# Mutating a minibinder against NADH-quinone oxidoreductase subunit C

The surface this binder covers on bacterial NADH-quinone oxidoreductase subunit C combines strands presenting a phenylalanine and an arginine with a helical stretch carrying a tryptophan and charges of both signs. The binder is a 70-residue helical miniprotein. All structures here are modeled, and every effect on binding is an estimate that no experiment has checked.

Target sequence: MSEHGILEGLSGPPPTPAVSRAATADLSALAERLGERLLASDDGAGRREPTGLVDRAAIVEAARFLKEARGYQFLRSVTAVDYLGSEPRFQVVYHFTAIPAAALAGDARASAADPTRLLCLKAPLPAEDPVIDTLTGLYPTANWHERETYDLFGIEFAGHPDLRRILLPNDYEGFPLRKDHPQKYEEIAFSFNQDEVYASKPFAKE

Starting binder: SQREKEFKEVAELAKNPTQENAEKLLELAKKTKDEDVAGRILSVVDKKFKGVDEKILYELLFVIDELAEQ

Predicted complex (target, then binder):
Amino acid sequence: MSEHGILEGLSGPPPTPAVSRAATADLSALAERLGERLLASDDGAGRREPTGLVDRAAIVEAARFLKEARGYQFLRSVTAVDYLGSEPRFQVVYHFTAIPAAALAGDARASAADPTRLLCLKAPLPAEDPVIDTLTGLYPTANWHERETYDLFGIEFAGHPDLRRILLPNDYEGFPLRKDHPQKYEEIAFSFNQDEVYASKPFAKE
Amino acid sequence: SQREKEFKEVAELAKNPTQENAEKLLELAKKTKDEDVAGRILSVVDKKFKGVDEKILYELLFVIDELAEQ
Repeated sequence: MSEHGILEGLSGPPPTPAVSRAATADLSALAERLGERLLASDDGAGRREPTGLVDRAAIVEAARFLKEARGYQFLRSVTAVDYLGSEPRFQVVYHFTAIPAAALAGDARASAADPTRLLCLKAPLPAEDPVIDTLTGLYPTANWHERETYDLFGIEFAGHPDLRRILLPNDYEGFPLRKDHPQKYEEIAFSFNQDEVYASKPFAKE
Repeated sequence: SQREKEFKEVAELAKNPTQENAEKLLELAKKTKDEDVAGRILSVVDKKFKGVDEKILYELLFVIDELAEQ
């Protein structure tokens, strides 16, 4: 199935143990919903967010379930990992968050009893067909997250209303976070200075 | 251009991921009319501002959802 551990490739600081553990029941409920289409999972052992590996064909159903049945009202991020040398080559990585009313109100005591939940879904994509359905029908923020992922990795989000570059110039050749992208002068500057690149490059116009 | 100016401001504030700069980024997200700038602010705060009050991230999510609904 996957040659890589379920929690491999997750970047950023781990959530607190309470946030990590709070989503475990939601991952279990998702597993019951998806059956065989949840290909693997790891509850994070209180140190990382619970994470599921989902067949790409089930991503919209999984996201809808999380949003509508489990209260994950926000899609916090979409990104990808390039496992050049492995097949499936890419994984799209989604982070969903459920923010209960107490956390929104800043009520620390009530928030401890009903904490923010964070859950990760990964979807493996083949090298020759790096395509997955868009989540823009469920999460407005998917519009920008998916454009960023497309811009950097060349992953296509089928059904996205306006899938175009957001970070790089329209005439930029290739996808700079793919591991087989040329790494000479441009890649080195690009990989380490993305914020400066954004500030200095013209942006696509509609 | 205004877009280029705003993206440069985002990049400059992100160099020092402090609570003060995260608050400045939130104020920029509230003021900008450019959805691409707002989306970039969310990404930067989520990825680079790890020790700041998480309410800033929550407020960004609401601001951007509100902007996208227009």

Initially, the binder's third helix supplies the salt bridges: D36 to target R147, R40 to E148 and D195, D46 to R76, K47 to E148, and K48 to D195. Its fourth helix lays mostly hydrophobic side chains against target F74, I99, L104, T141 and W144. Each design is compared with the parent sequence, meaning the best one so far, and all mutations are in the binder.

## A11→I

A11→I in helix 1 leaves the predicted chance of binding about the same. Alanine grazes target D195, E196 and A199, while the larger isoleucine rests against E196. Elsewhere, binder E35 loses its backbone hydrogen bond to target W144, which may offset the added packing.

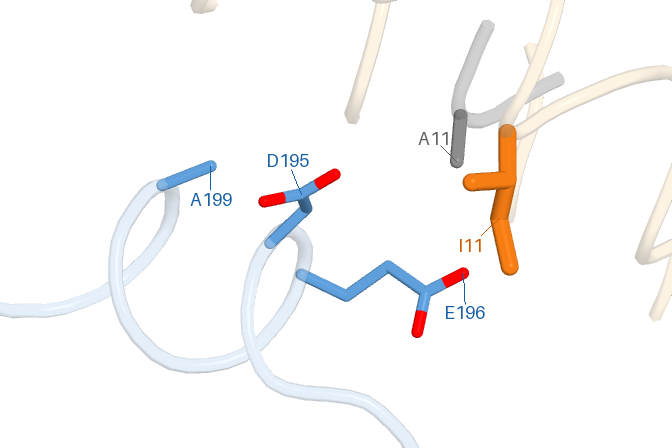
A11→I, with the old side chain in gray, the new one in orange, and target D195, E196 and A199 in blue. Each close-up shows one of several predicted models, with close polar atoms joined by dashes; a bond that most other predictions lack is treated as absent in the text.

## F7→Y and E35→H

With F7→Y in helix 1 and E35→H in helix 3, the model finds binding about as likely as before. Position 7 trades packing against target F203 for glancing contact with I166 and L167, and histidine keeps little of the glutamate's hold on W144. The binder shifts, its Y58 settling against target T116 while its K47 loses the bridge to E148.

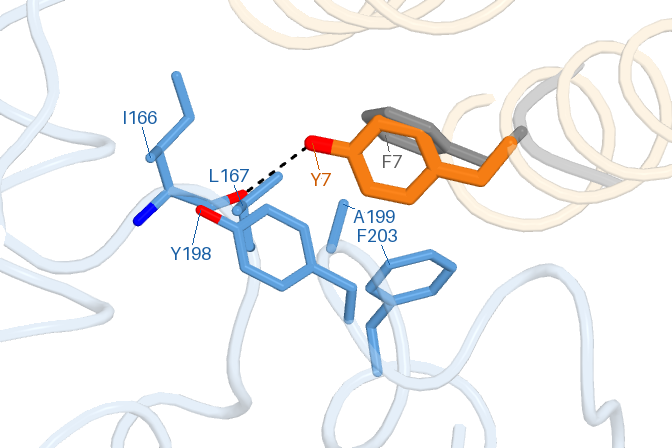
F7→Y among target I166, L167, Y198, A199 and F203.

## E35→F

E35→F makes binding less likely, by the model. Glutamate lies against target W144 and forms a backbone hydrogen bond with it. An aromatic ring might seem a natural partner for tryptophan, but this variant cannot be placed reliably, so the cause is unclear.

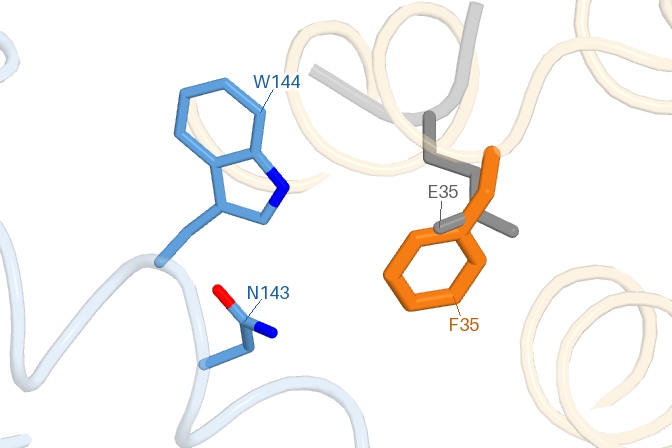
E35→F beside target N143 and W144.

## K47→M and D65→H

Combining K47→M in helix 3 with D65→H in helix 4 lowers the predicted likelihood of binding. Methionine cannot reproduce the lysine's salt bridge to target E148, and histidine adds bulk where aspartate skims F74, P140 and T141. The variant's placement is uncertain, and either mutation could be responsible.

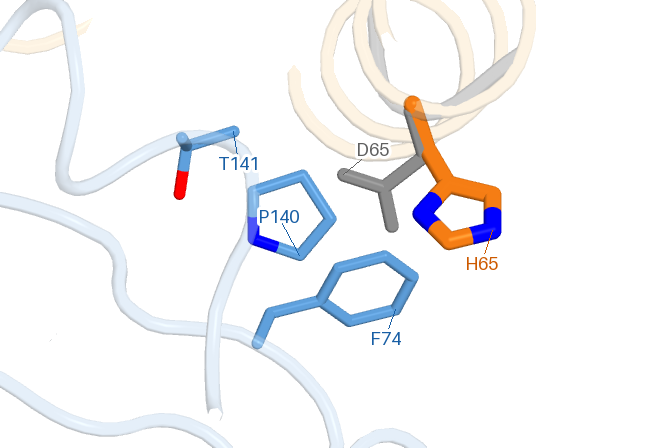
D65→H laid onto the parent's pose, near target F74, P140 and T141.

## S43→E and L61→F

The design carrying S43→E in helix 3 and L61→F in helix 4 is less likely to bind, according to the model. Serine sits near target E148, where a glutamate could be repelled, and leucine lies against F74, where a ring could be crowded. Without a dependable pose, both explanations remain guesses.

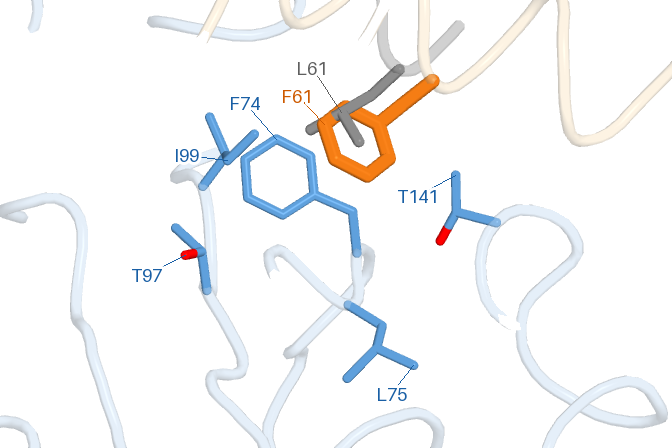
L61→F with target F74, L75, T97, I99 and T141.

## L61→I

L61→I makes no real difference to the prediction. Isoleucine keeps the leucine's contact with target F74 and adds T141, but the binder moves and its F62 comes away from F74. The site appears to accept either aliphatic shape.

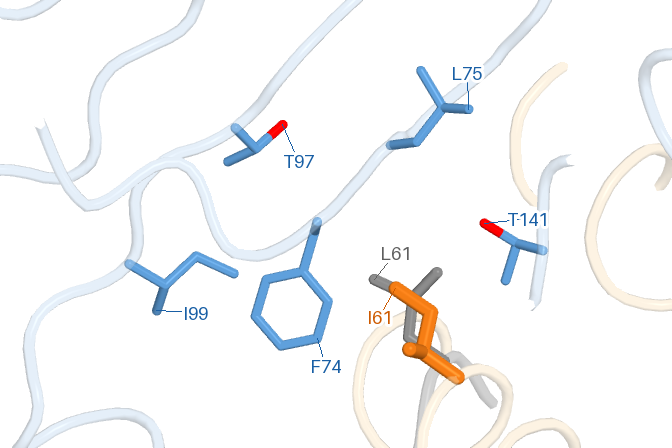
L61→I with target F74, L75, T97, I99 and T141.

## E4→Q and E35→D

Modeled binding is about equally likely after E4→Q in helix 1 and E35→D. Position 4 gives up only a faint contact with target P202. The shorter aspartate still leans on W144, without the backbone hydrogen bond, and binder R40 gains packing against target L167. That hydrogen bond therefore looks dispensable.

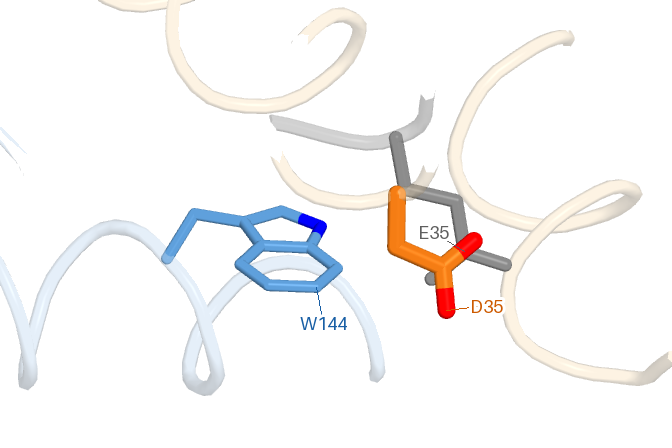
E35→D next to target W144.

## K55→N

For K55→N in helix 4, the computed outlook is essentially unchanged. Lysine only brushes target L104, and asparagine has no lasting partner. As the pose shifts, binder S43 meets target W144, binder R3 approaches the like-charged target R147, and binder E35 loses its backbone hydrogen bond.

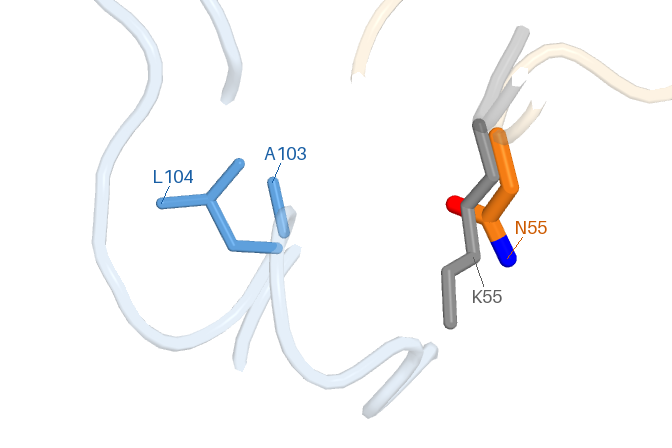
K55→N near target A103 and L104.

## R40→Q

R40→Q in helix 3 is about as likely to bind as the parent sequence, by the model. Arginine bridges to target E148 and D195 and lies against Y198, whereas glutamine merely skims W144, L167, Y198 and A199. The contacts do not explain this tolerance, though exposed salt bridges often contribute little because water competes for the charges.

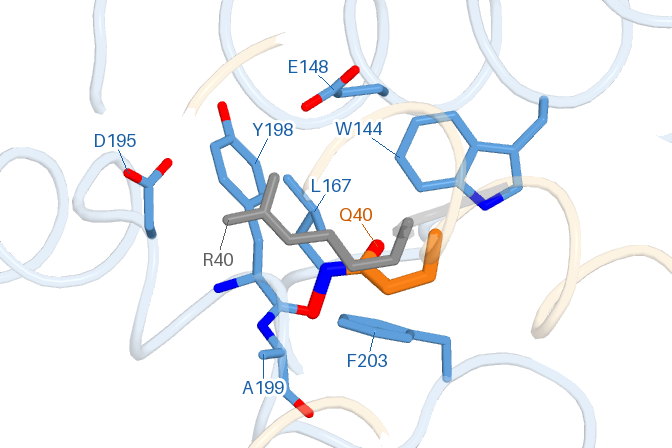
R40→Q amid target residues including W144, E148, D195 and Y198.

## D46→E

The model sees little change with D46→E in helix 3. Both acids sit against target R76 and form a salt bridge with it, suggesting that this flexible partner accommodates the extra methylene.

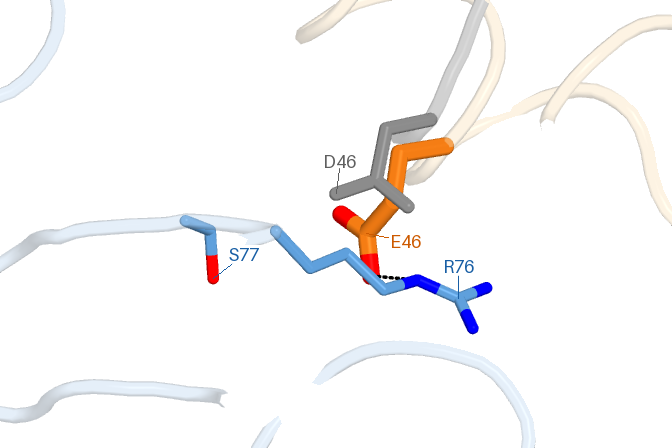
D46→E beside target R76 and S77.

## D65→N

D65→N in helix 4 makes the design more likely to bind, by the model, and becomes the parent sequence. Aspartate hardly reaches target F74, P140 and T141, while asparagine nestles against F74 and P140. A neutral amide is easier to strip of water than a carboxylate, which may let it settle on these nonpolar rings.

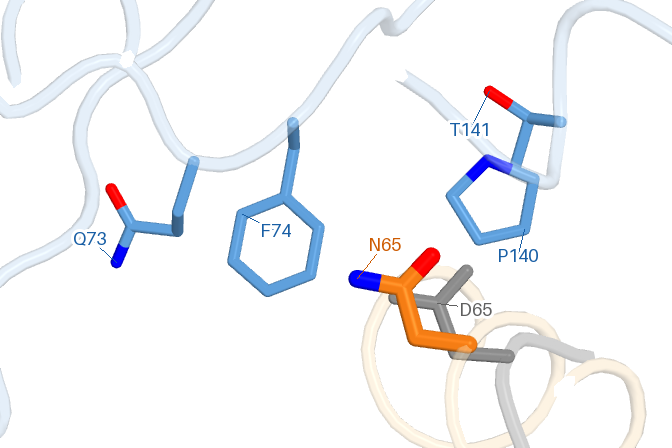
D65→N with target Q73, F74, P140 and T141.

## K8→F and A11→R

Adding K8→F and A11→R in helix 1 leaves predicted binding level with the new parent. Neither lysine nor phenylalanine at position 8 engages the target steadily. Arginine just reaches target S191, where this parent's alanine has no stable contact, so both positions seem peripheral.

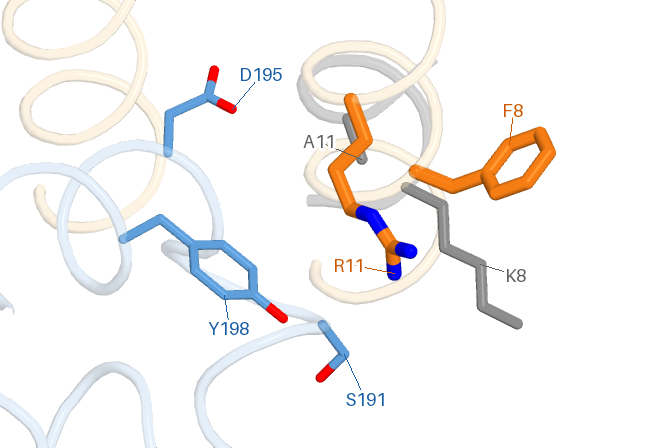
A11→R and K8→F, shown with target S191, D195 and Y198.

## V10→I and V63→I

V10→I in helix 1 and V63→I in helix 4 together have no clear effect on the modeled chance of binding. The pose shifts, but neither position holds a target contact before or after, so the added bulk appears to offer the interface little.

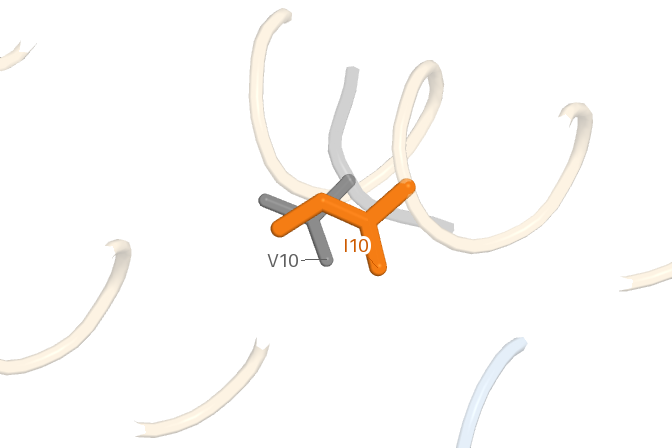
V10→I, with no target residue close enough to draw.

## D36→E

After D36→E in helix 3, the model rates binding as less likely. In the parent, aspartate lies against target W144 and I166 and bridges to R147. Glutamate keeps W144 and R147 and adds a bridge to R164, but loses I166, while binder D46 loses its packing against target R76. The longer side chain may disturb the helix's seating by more than the new charge pair repays.

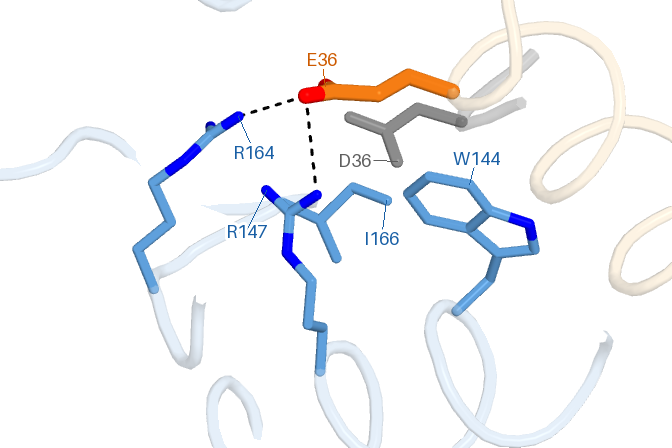
D36→E among target W144, R147, R164 and I166.

## L57→I and E59→Q

L57→I and E59→Q, both in helix 4, make binding far more likely in the model, and both join D65→N in the parent sequence. Isoleucine rests on target R76 as leucine does, and position 59 has no steady target contact either way.

The new contacts arise nearby: binder E54 forms a salt bridge with target R76, and binder L61 also presses against that arginine. The branched isoleucine or the removal of a negative charge may adjust how the helix sits, but neither mutation is tested alone.

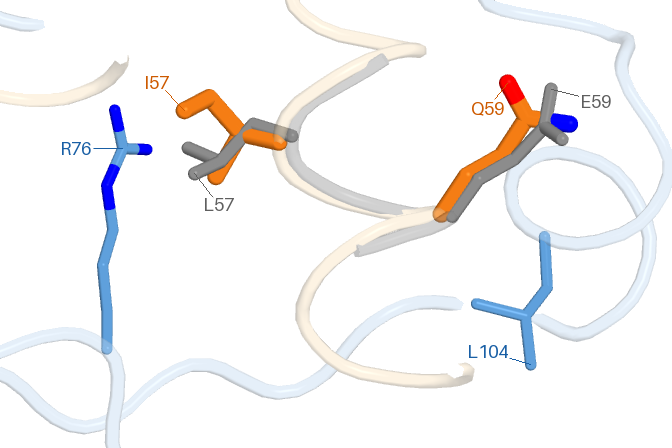
L57→I and E59→Q, shown with target R76 and L104.

## R3→K and E54→K

With R3→K in helix 1 and E54→K in helix 4, the design is predicted to be far less likely to bind. Reversing the charge at 54 removes the bridge to target R76, and binder L61 loses its contact there too. Lysine 3 comes close to the positive target R164, whereas the parent's arginine has no steady partner. Both changes look electrostatically unfavorable, and their shares cannot be separated.

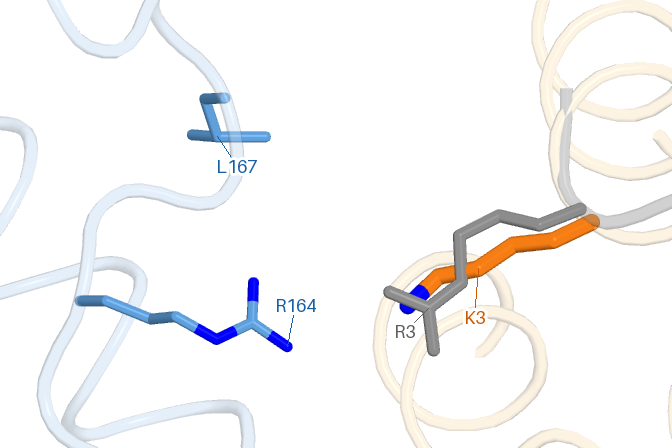
R3→K near target R164 and L167.

## F62→H and V63→I

F62→H with V63→I, both in helix 4, raises the computed likelihood of binding, and the pair is kept. Histidine, like phenylalanine, only grazes target F74 and L104, and position 63 still lacks a steady contact. Neighboring binder I64 gains packing against target P140, suggesting an indirect effect. V63→I changes little alongside V10→I on an earlier parent, but that does not isolate the histidine's role.

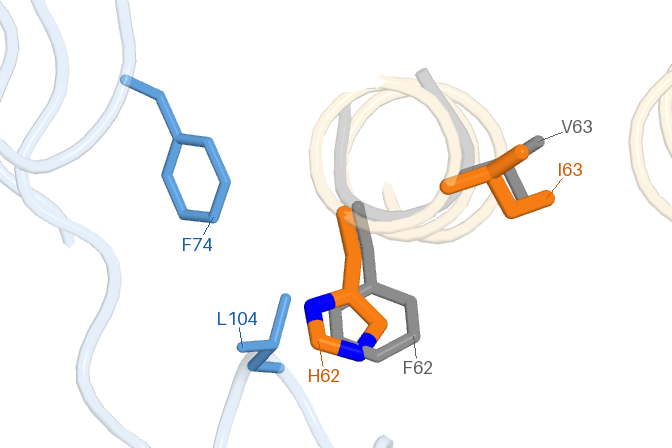
F62→H and V63→I, shown with target F74 and L104.

## What this target wants from a binder

The best design carries L57→I, E59→Q, F62→H, V63→I and D65→N. By the model, it is far more likely to bind than the start, and its interface is predicted with confidence.

Final binder: SQREKEFKEVAELAKNPTQENAEKLLELAKKTKDEDVAGRILSVVDKKFKGVDEKIIYQLLHIINELAEQ

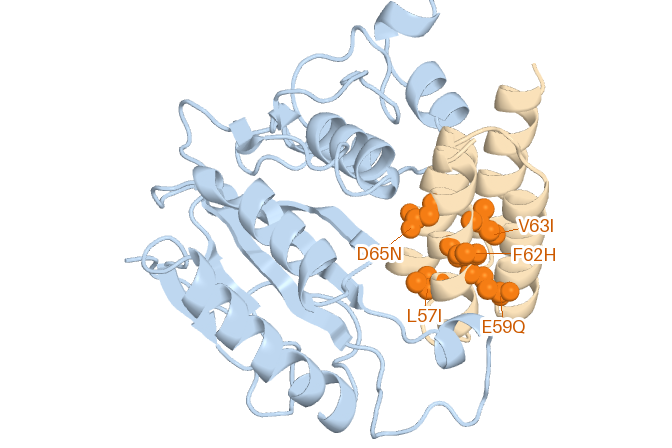
The whole final complex, with the target in pale blue, the binder in pale orange, and side chains that differ from the start as orange spheres.

The predictions favor surrounding target R76 with acids at binder positions 46 and 54 and an aliphatic side chain at 57. Along target F74, P140 and T141, they favor uncharged packing: leucine or isoleucine at binder 61, I64, A68, and asparagine over aspartate at 65. Binder Y58 extends this face to target I99 and A103 and hydrogen-bonds to T116.

On binder helix 3, the short aspartate is preferred at 36, where it ends up against target W144 and bridged to R147 and R164. Binder L42 covers target T141 and H145, while binder R40, S43 and K47 meet target E148, although glutamine is tolerated at 40.

The predictions argue against glutamate at 36 and phenylalanine at 35. They also disfavor K47→M with D65→H, S43→E with L61→F, and especially R3→K with E54→K. Those are paired results, but they suggest keeping like charges apart and preserving the charge partners of target R76.